Target, a cyanobacterial-group DUF309 domain-containing protein: MNEKERMEEFLTGVGQFNRREFFECHETLEHLWTNDRSPERELIQGIIQIAVGYYHYLRSNRVGALKLLTRGLARVKKFQDKTMRLNIRQFALDVESNIHSIETSQVDTFPPITIPIIEVLQD

Starting design, a 94-residue minibinder: DRDRDRDRDRDRDRERRERFREFRRELLEEVEEFIEKIEKASGEEREKLLRELREFIGELVSEVFEKFEDDPPFQNRLLLIIGDVIDYVRRRLQ

Backbone model:
């Protein structure tokens, strides 16, 4: 897979994330992850885990949401802004805020959160 | 050796698909037992059973996290299957 095709597949997965198509996001990014040998492989896995975390959040599974979001965030935070053209800092802040809201809520009450958009940086 | 490597890869892929199907089947059997009890229950009894189901699913998620930490694609797929089963439960109990 050449670099153009790699980036196109990645941005396809990010687009699926932003449309809350989390199952499809997982399928797309896992295919890319399997064939990727770069350091960004870990960023891709972090986004997959966050997507699956929000998949569980939407299904009111607090345990799944917290575990997946937390581990995915840890992977994403290793990367500098503009890696693979993403606004990583803002995405990480948004996910971290969501984790905090879920952690501090009562077990029987699911807090309203805003699932973030992963901003793709132009240039 | 290349042919043996391709045969091993096909066998491994088949085994993984079979493990996913079996995980889904076993999970569905267990949640069906919960659903049958919940459908017959009302009031506080029903709410208690729903909490027990939620706790069962939470423990299963934790177990998948612990057991398959070194195999993210396998772990992620099992977690997605659990999510699909939650959707099934919601549809049945509507």

The site was largely helical, with hydrophobic target residues such as Phe23, Val52 and Leu68 bordered by acidic Glu27 and basic Arg59, Lys67, Arg71 and Arg75. The binder met it with helix 2, helix 3 and the loop between them. All structures and binding effects described here were computed, and should be read as plausible estimates rather than measurements. Each trial modified the best design so far, termed the reference, and substitutions were always in the binder.

Trial 1 changed phenylalanine 65 to tyrosine and aspartate 87 to asparagine, and predicted affinity decreased sharply. In the reference, Phe65 lay against target Lys67, Leu68 and Arg71, and Asp87 formed a salt bridge with target Arg59. The variant could not be placed reliably. Neutralizing Asp87 was a plausible cause, although it was not tested alone.

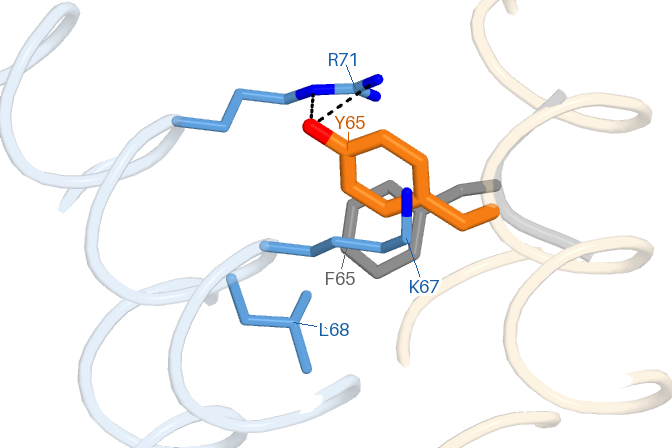
Phenylalanine 65 to tyrosine beside target Lys67, Leu68 and Arg71, with the old side chain gray, the new one orange and target residues blue. Only one of the repeated predictions is pictured each time, with dashes for its possible hydrogen bonds; the text counts only contacts that most of the models share.

Trial 2 combined phenylalanine 65 to tyrosine with proline 72 to lysine. Predicted binding was greatly reduced, again without a dependable model of the complex. Pro72 had rested on target Gln45, and a lysine there may have been repelled by the nearby arginines.

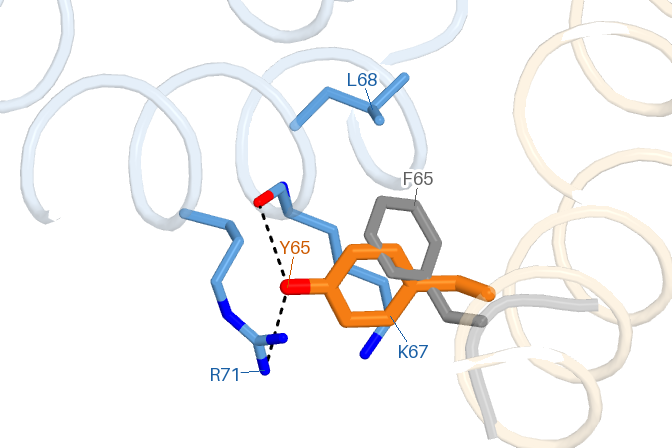
Phenylalanine 65 to tyrosine near target Lys67, Leu68 and Arg71.

In trial 3, glutamate 69 to lysine and proline 72 to aspartate made the modelled interaction stronger. Loop residue 69 gave up its salt bridge to target Arg71. Asp72 kept the contact with target Gln45 while adding a hydrogen bond to Gln49 and a salt bridge to Arg75, suggesting that an acid suited this basic patch. Both substitutions were carried forward.

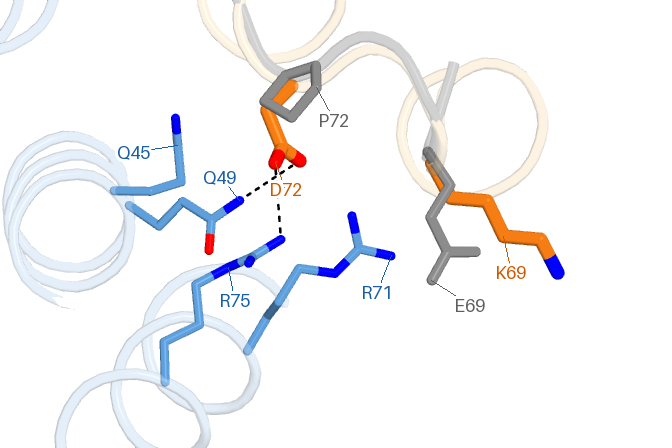
Proline 72 to aspartate and glutamate 69 to lysine, with target Gln45, Gln49, Arg71 and Arg75.

Trial 4 introduced serine 62 to arginine and phenylalanine 65 to tyrosine, and predicted affinity increased. The longer Arg62 reached target Val63, which serine had only grazed, while Tyr65 retained the contacts of phenylalanine. Binder Leu79 also gained contact with target Val52. Added packing may explain the gain, and tyrosine was evidently acceptable in this background. This variant became the reference.

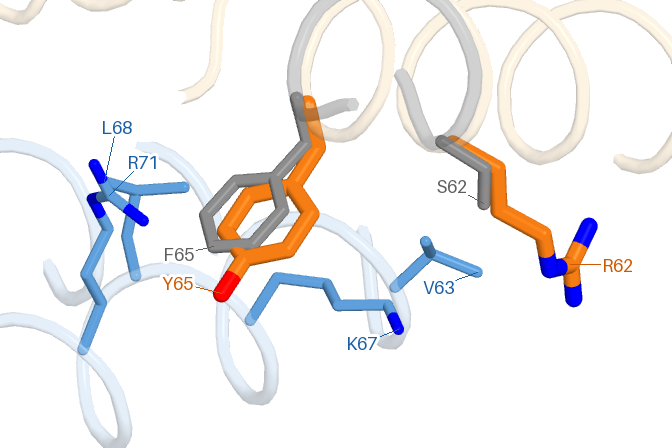
Phenylalanine 65 to tyrosine and serine 62 to arginine, with target Val63, Lys67, Leu68 and Arg71.

Trial 5, tyrosine 65 to methionine with aspartate 72 to tyrosine, left predicted binding unchanged. Met65 covered the same target residues as the ring. Tyr72 lost the Gln49 hydrogen bond and the salt bridges that Asp72 now made with target Arg71 and Arg75. It instead lay against Trp33, Gln45 and Arg75 and hydrogen-bonded to Arg75, which perhaps compensated. Neither substitution was kept.

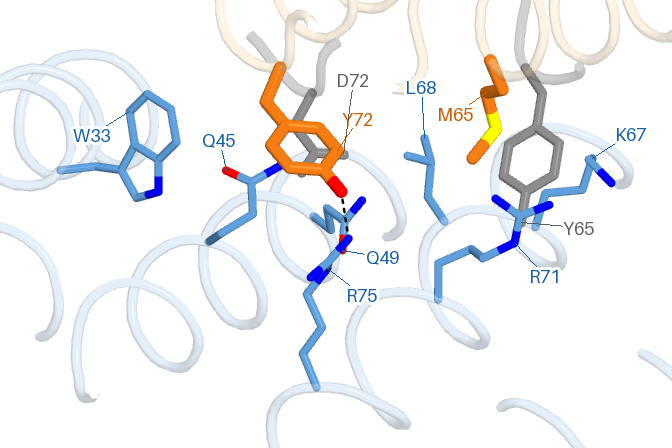
Aspartate 72 to tyrosine and tyrosine 65 to methionine amid target Trp33, Gln45, Leu68, Arg71 and Arg75.

Glycine 83 to valine and aspartate 87 to valine, in trial 6, were predicted to impair binding severely. No reliable placement emerged. Gly83 had sat close to target Tyr55, His56 and Arg59, so a branched side chain may have crowded them, while Val87 could not pair with the charge of Arg59.

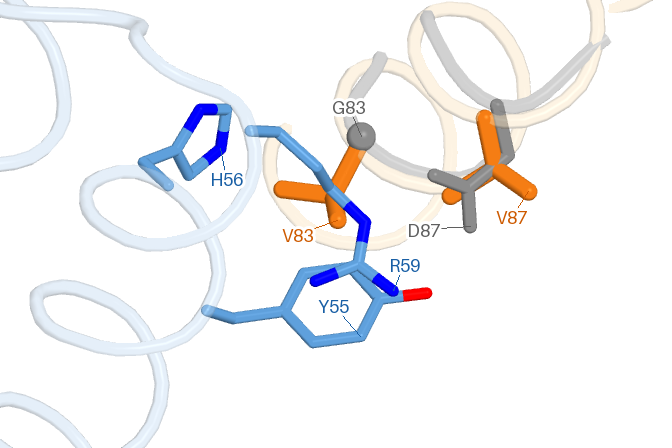
Aspartate 87 to valine and glycine 83 to valine, overlaid on the reference pose beside target Tyr55, His56 and Arg59.

Trial 7 changed tyrosine 65 to tryptophan and proline 73 to lysine. The modelled interaction became much weaker, and the binder's position was uncertain. Pro73 had lain against target Trp33 near the start of helix 3. Losing that compact, rigid contact could have been responsible, but the larger ring at 65 was not excluded.

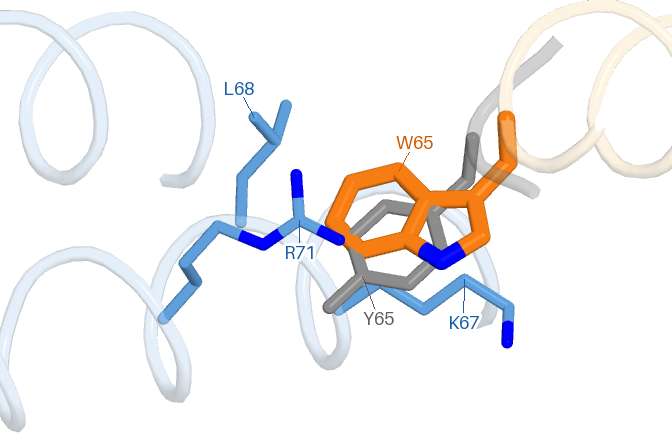
Tyrosine 65 to tryptophan next to target Lys67, Leu68 and Arg71.

With aspartate 5 to glutamate and glycine 58 to aspartate, trial 8 improved predicted binding. Residue 5, in helix 1, made no lasting target contact in either form. Gly58 had only brushed target Val63, whereas Asp58 packed against it and hydrogen-bonded to Asn61, making it the likelier contributor. Both substitutions entered the reference.

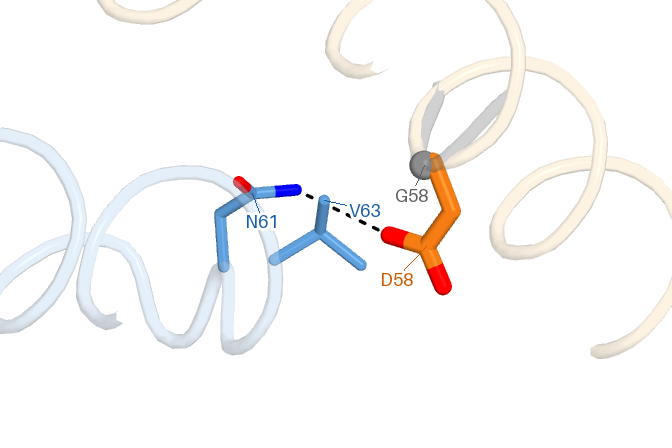
Glycine 58 to aspartate with target Asn61 and Val63.

Trial 9 paired tyrosine 65 to aspartate with aspartate 84 to tyrosine, and predicted affinity decreased. Asp65 formed salt bridges with target Lys67 and Arg71 but no longer reached Leu68. Tyr84 lost the hydrogen bond that Asp84 had made to target Tyr55. The new charge pairs apparently did not offset these and neighboring losses.

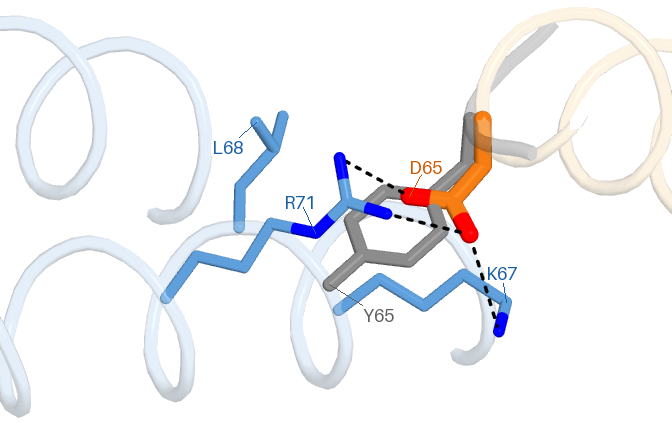
Tyrosine 65 to aspartate facing target Lys67, Leu68 and Arg71.

In trial 10, lysine 69 to aspartate and arginine 77 to tyrosine greatly reduced predicted binding. Asp69 lacked the backbone hydrogen bond that Lys69 had made to target Arg71. Tyr77 exchanged a salt bridge with target Glu27 for packing on Phe23 and His26. Binder Asp72 also left target Gln45 and Gln49, suggesting that the region around the loop had shifted.

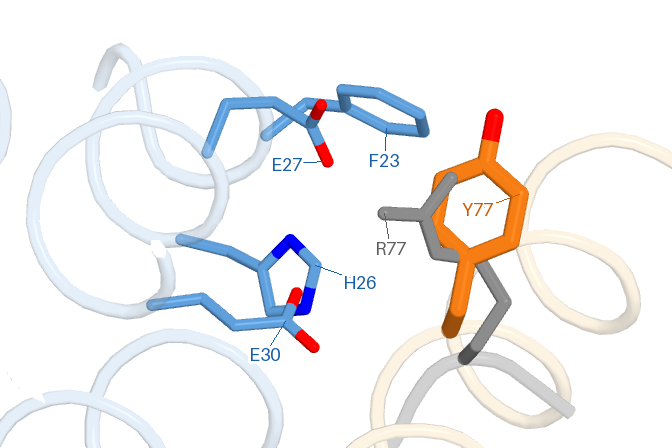
Arginine 77 to tyrosine among target Phe23, His26, Glu27 and Glu30.

Trial 11 tested aspartate 72 to alanine and isoleucine 86 to valine, which made the modelled interaction far weaker. Ala72 still touched target Gln45 but lost the polar contacts of aspartate, and the shorter Val86 largely withdrew from target Arg59 and Asn61. Either truncation could have contributed.

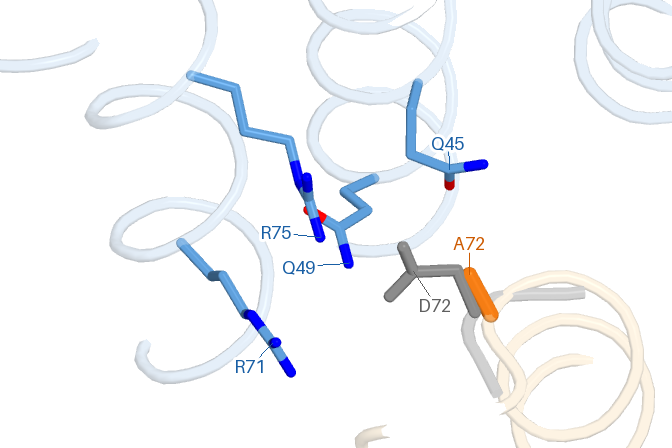
Aspartate 72 to alanine with target Gln45, Gln49, Arg71 and Arg75.

Isoleucine 82 to phenylalanine and arginine 90 to alanine, in trial 12, produced a large decrease in predicted affinity. Phe82 scarcely met target His56, on which isoleucine had rested. Arg90 had packed against target Arg59 and hydrogen-bonded to Ser60 and the backbone of Leu58 and Arg59. Alanine retained none of this, probably releasing an anchor for helix 3.

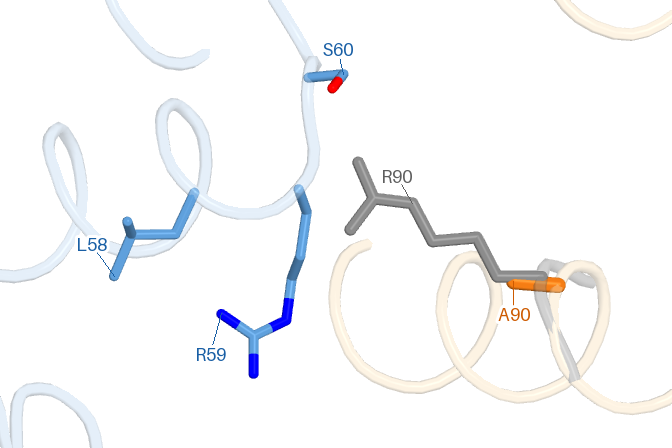
Arginine 90 to alanine opposite target Leu58, Arg59 and Ser60.

Trial 13 changed aspartate 9 to glutamine and leucine 79 to phenylalanine, with no appreciable effect on predicted binding. Residue 9 stayed off the interface. Phe79 kept the contact with target Leu68 and the backbone hydrogen bond to His56, but packed on His56 in place of Val52, apparently an even exchange.

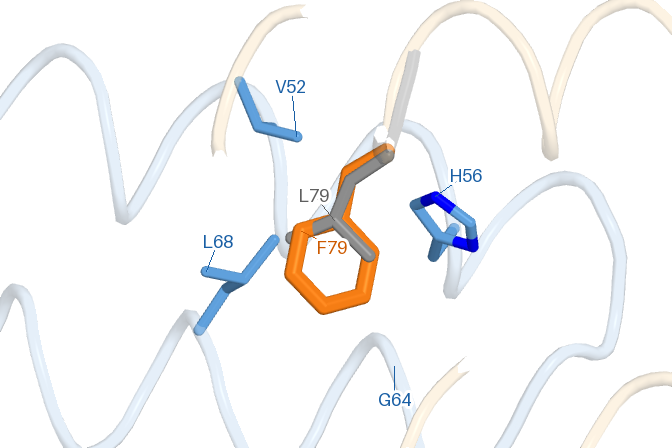
Leucine 79 to phenylalanine amid target Val52, His56, Gly64 and Leu68.

Trial 14 combined arginine 16 to tyrosine with leucine 79 to phenylalanine, and predicted affinity again held steady. Neither residue at position 16 engaged the target, and Phe79 made the same exchange.

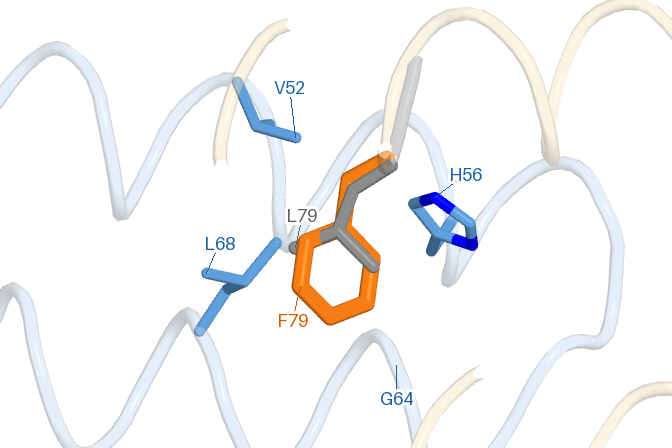
Leucine 79 to phenylalanine with target Val52, His56, Gly64 and Leu68.

Trial 15, glutamate 66 to aspartate with leucine 79 to phenylalanine, left the modelled interaction about as strong. Asp66 lost only a marginal contact with target Lys67. Every Phe79 variant also lost the contacts of binder Asp58 with target Asn61 and of binder Tyr65 with target Leu68, suggesting that the ring was accommodated by a small rearrangement.

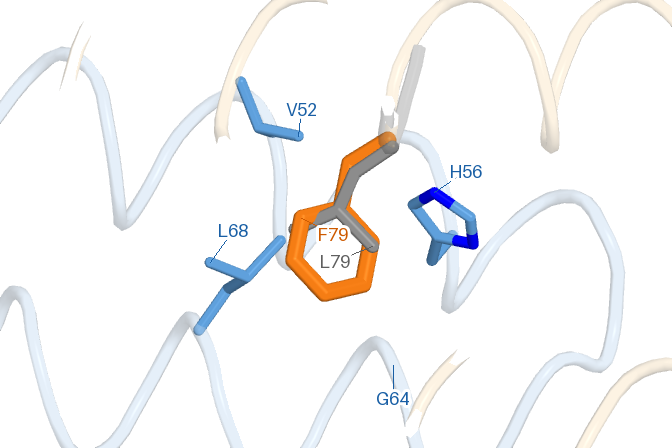
Leucine 79 to phenylalanine beside target Val52, His56, Gly64 and Leu68.

In trial 16, aspartate 9 to glutamine and valine 61 to threonine left predicted binding unchanged. Thr61, similar in shape to valine, still lay against target Val63. Its hydroxyl allowed a hydrogen bond to target Asn61, but binder Asp58 lost its own, so the effects may have cancelled.

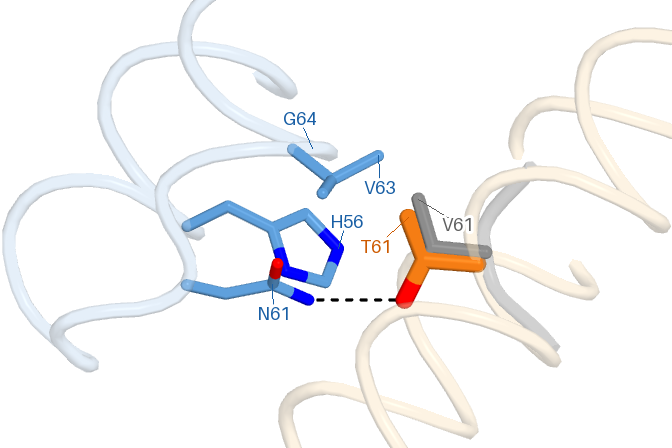
Valine 61 to threonine near target His56, Asn61, Val63 and Gly64.

Trial 17 introduced arginine 77 to tyrosine and glycine 83 to glutamine, and was predicted to impair binding heavily. The complex could not be modelled with confidence. Tyr77 removed the charge that had paired with target Glu27, and Gln83 added bulk close to target Tyr55, His56 and Arg59. Each position had already featured in a large predicted loss, though neither was varied alone.

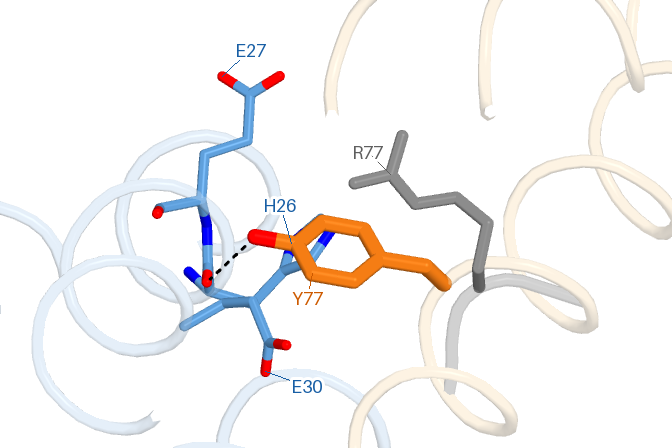
Arginine 77 to tyrosine beside target His26, Glu27 and Glu30.

Aspartate 9 to glutamine and glutamate 36 to lysine, in trial 18, did not alter predicted affinity. Both positions lay in helix 1 without persistent target contacts, which probably explains why even a charge reversal was tolerated.

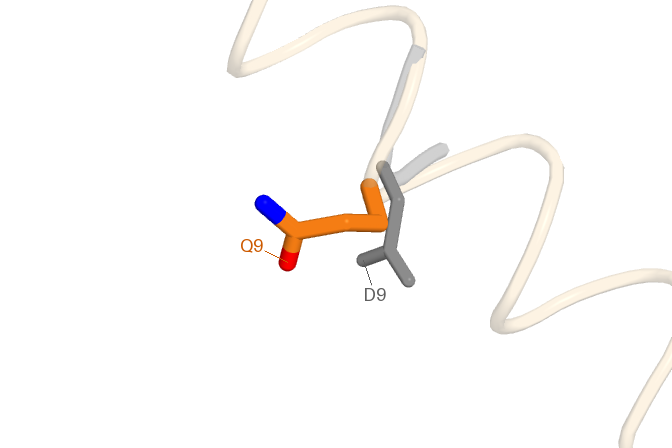
Aspartate 9 to glutamine, with no target residue near enough to be drawn.

Trial 19 changed tyrosine 65 to tryptophan and aspartate 72 to proline, and predicted binding was about the same. Trp65 maintained packing on target Lys67, Leu68 and Arg71, which pointed to Lys73 as the likelier problem in trial 7. Pro72 retained only the contact with target Gln45. The contacts did not explain why losing the salt bridges cost so little, but Asp72 was evidently dispensable in this combination.

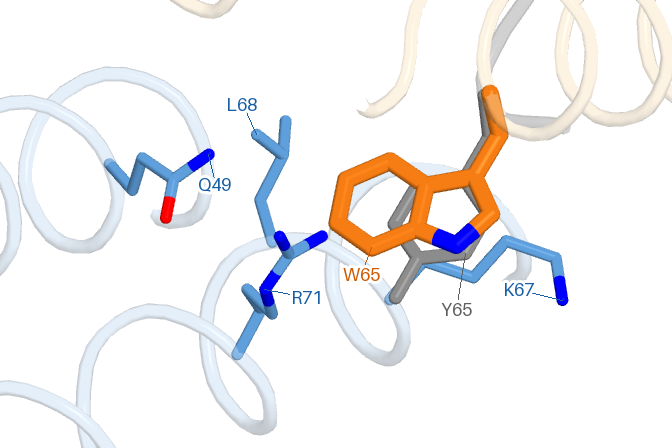
Tyrosine 65 to tryptophan with target Gln49, Lys67, Leu68 and Arg71.

The best design overall was that of trial 8, carrying Glu5, Asp58, Arg62, Tyr65, Lys69 and Asp72. Its interface was modelled with confidence, and its predicted binding was greatly improved over the start.

Final design: DRDRERDRDRDRDRERRERFREFRRELLEEVEEFIEKIEKASGEEREKLLRELREFIDELVREVYEKFKDDDPFQNRLLLIIGDVIDYVRRRLQ

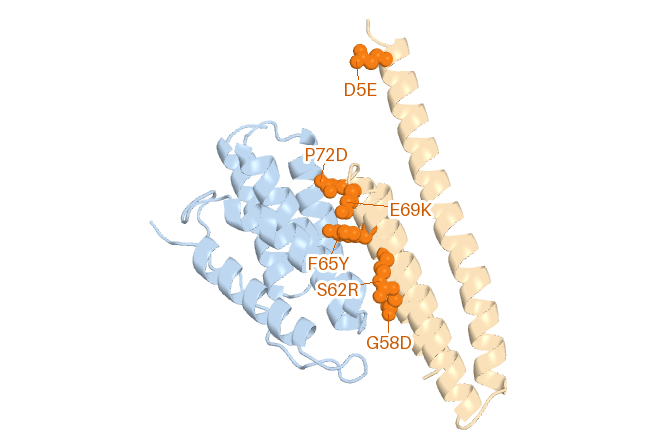
The final complex, with the target pale blue, the binder pale orange and side chains that differ from the start as orange spheres.

The predictions favored a binder centered on helix 3, with hydrophobic Leu79 against target Val52 and Leu68, and Leu80, which was never varied, against target Phe23, His26, Val52 and Tyr55. Around this core they favored binder Arg77 opposite target Glu27, Asp84 at Tyr55, Asp87 opposite Arg59, and Arg90 reaching the backbone of Leu58 and Arg59. Binder Pro73, Gly83 and the isoleucines at 82 and 86 appeared best retained, although all substitutions were tested in pairs.

On helix 2, the models favored a large uncharged side chain at 65, along with Asp58 and Arg62 reaching target Val63. Position 72 accepted aspartate, tyrosine or proline depending on its partner substitution, and the helix 1 positions tested seemed to matter little. The predictions argued against lysine at 72 or 73, aspartate at 65, added bulk at 83, and removal of the charges at 77, 84, 87 and 90.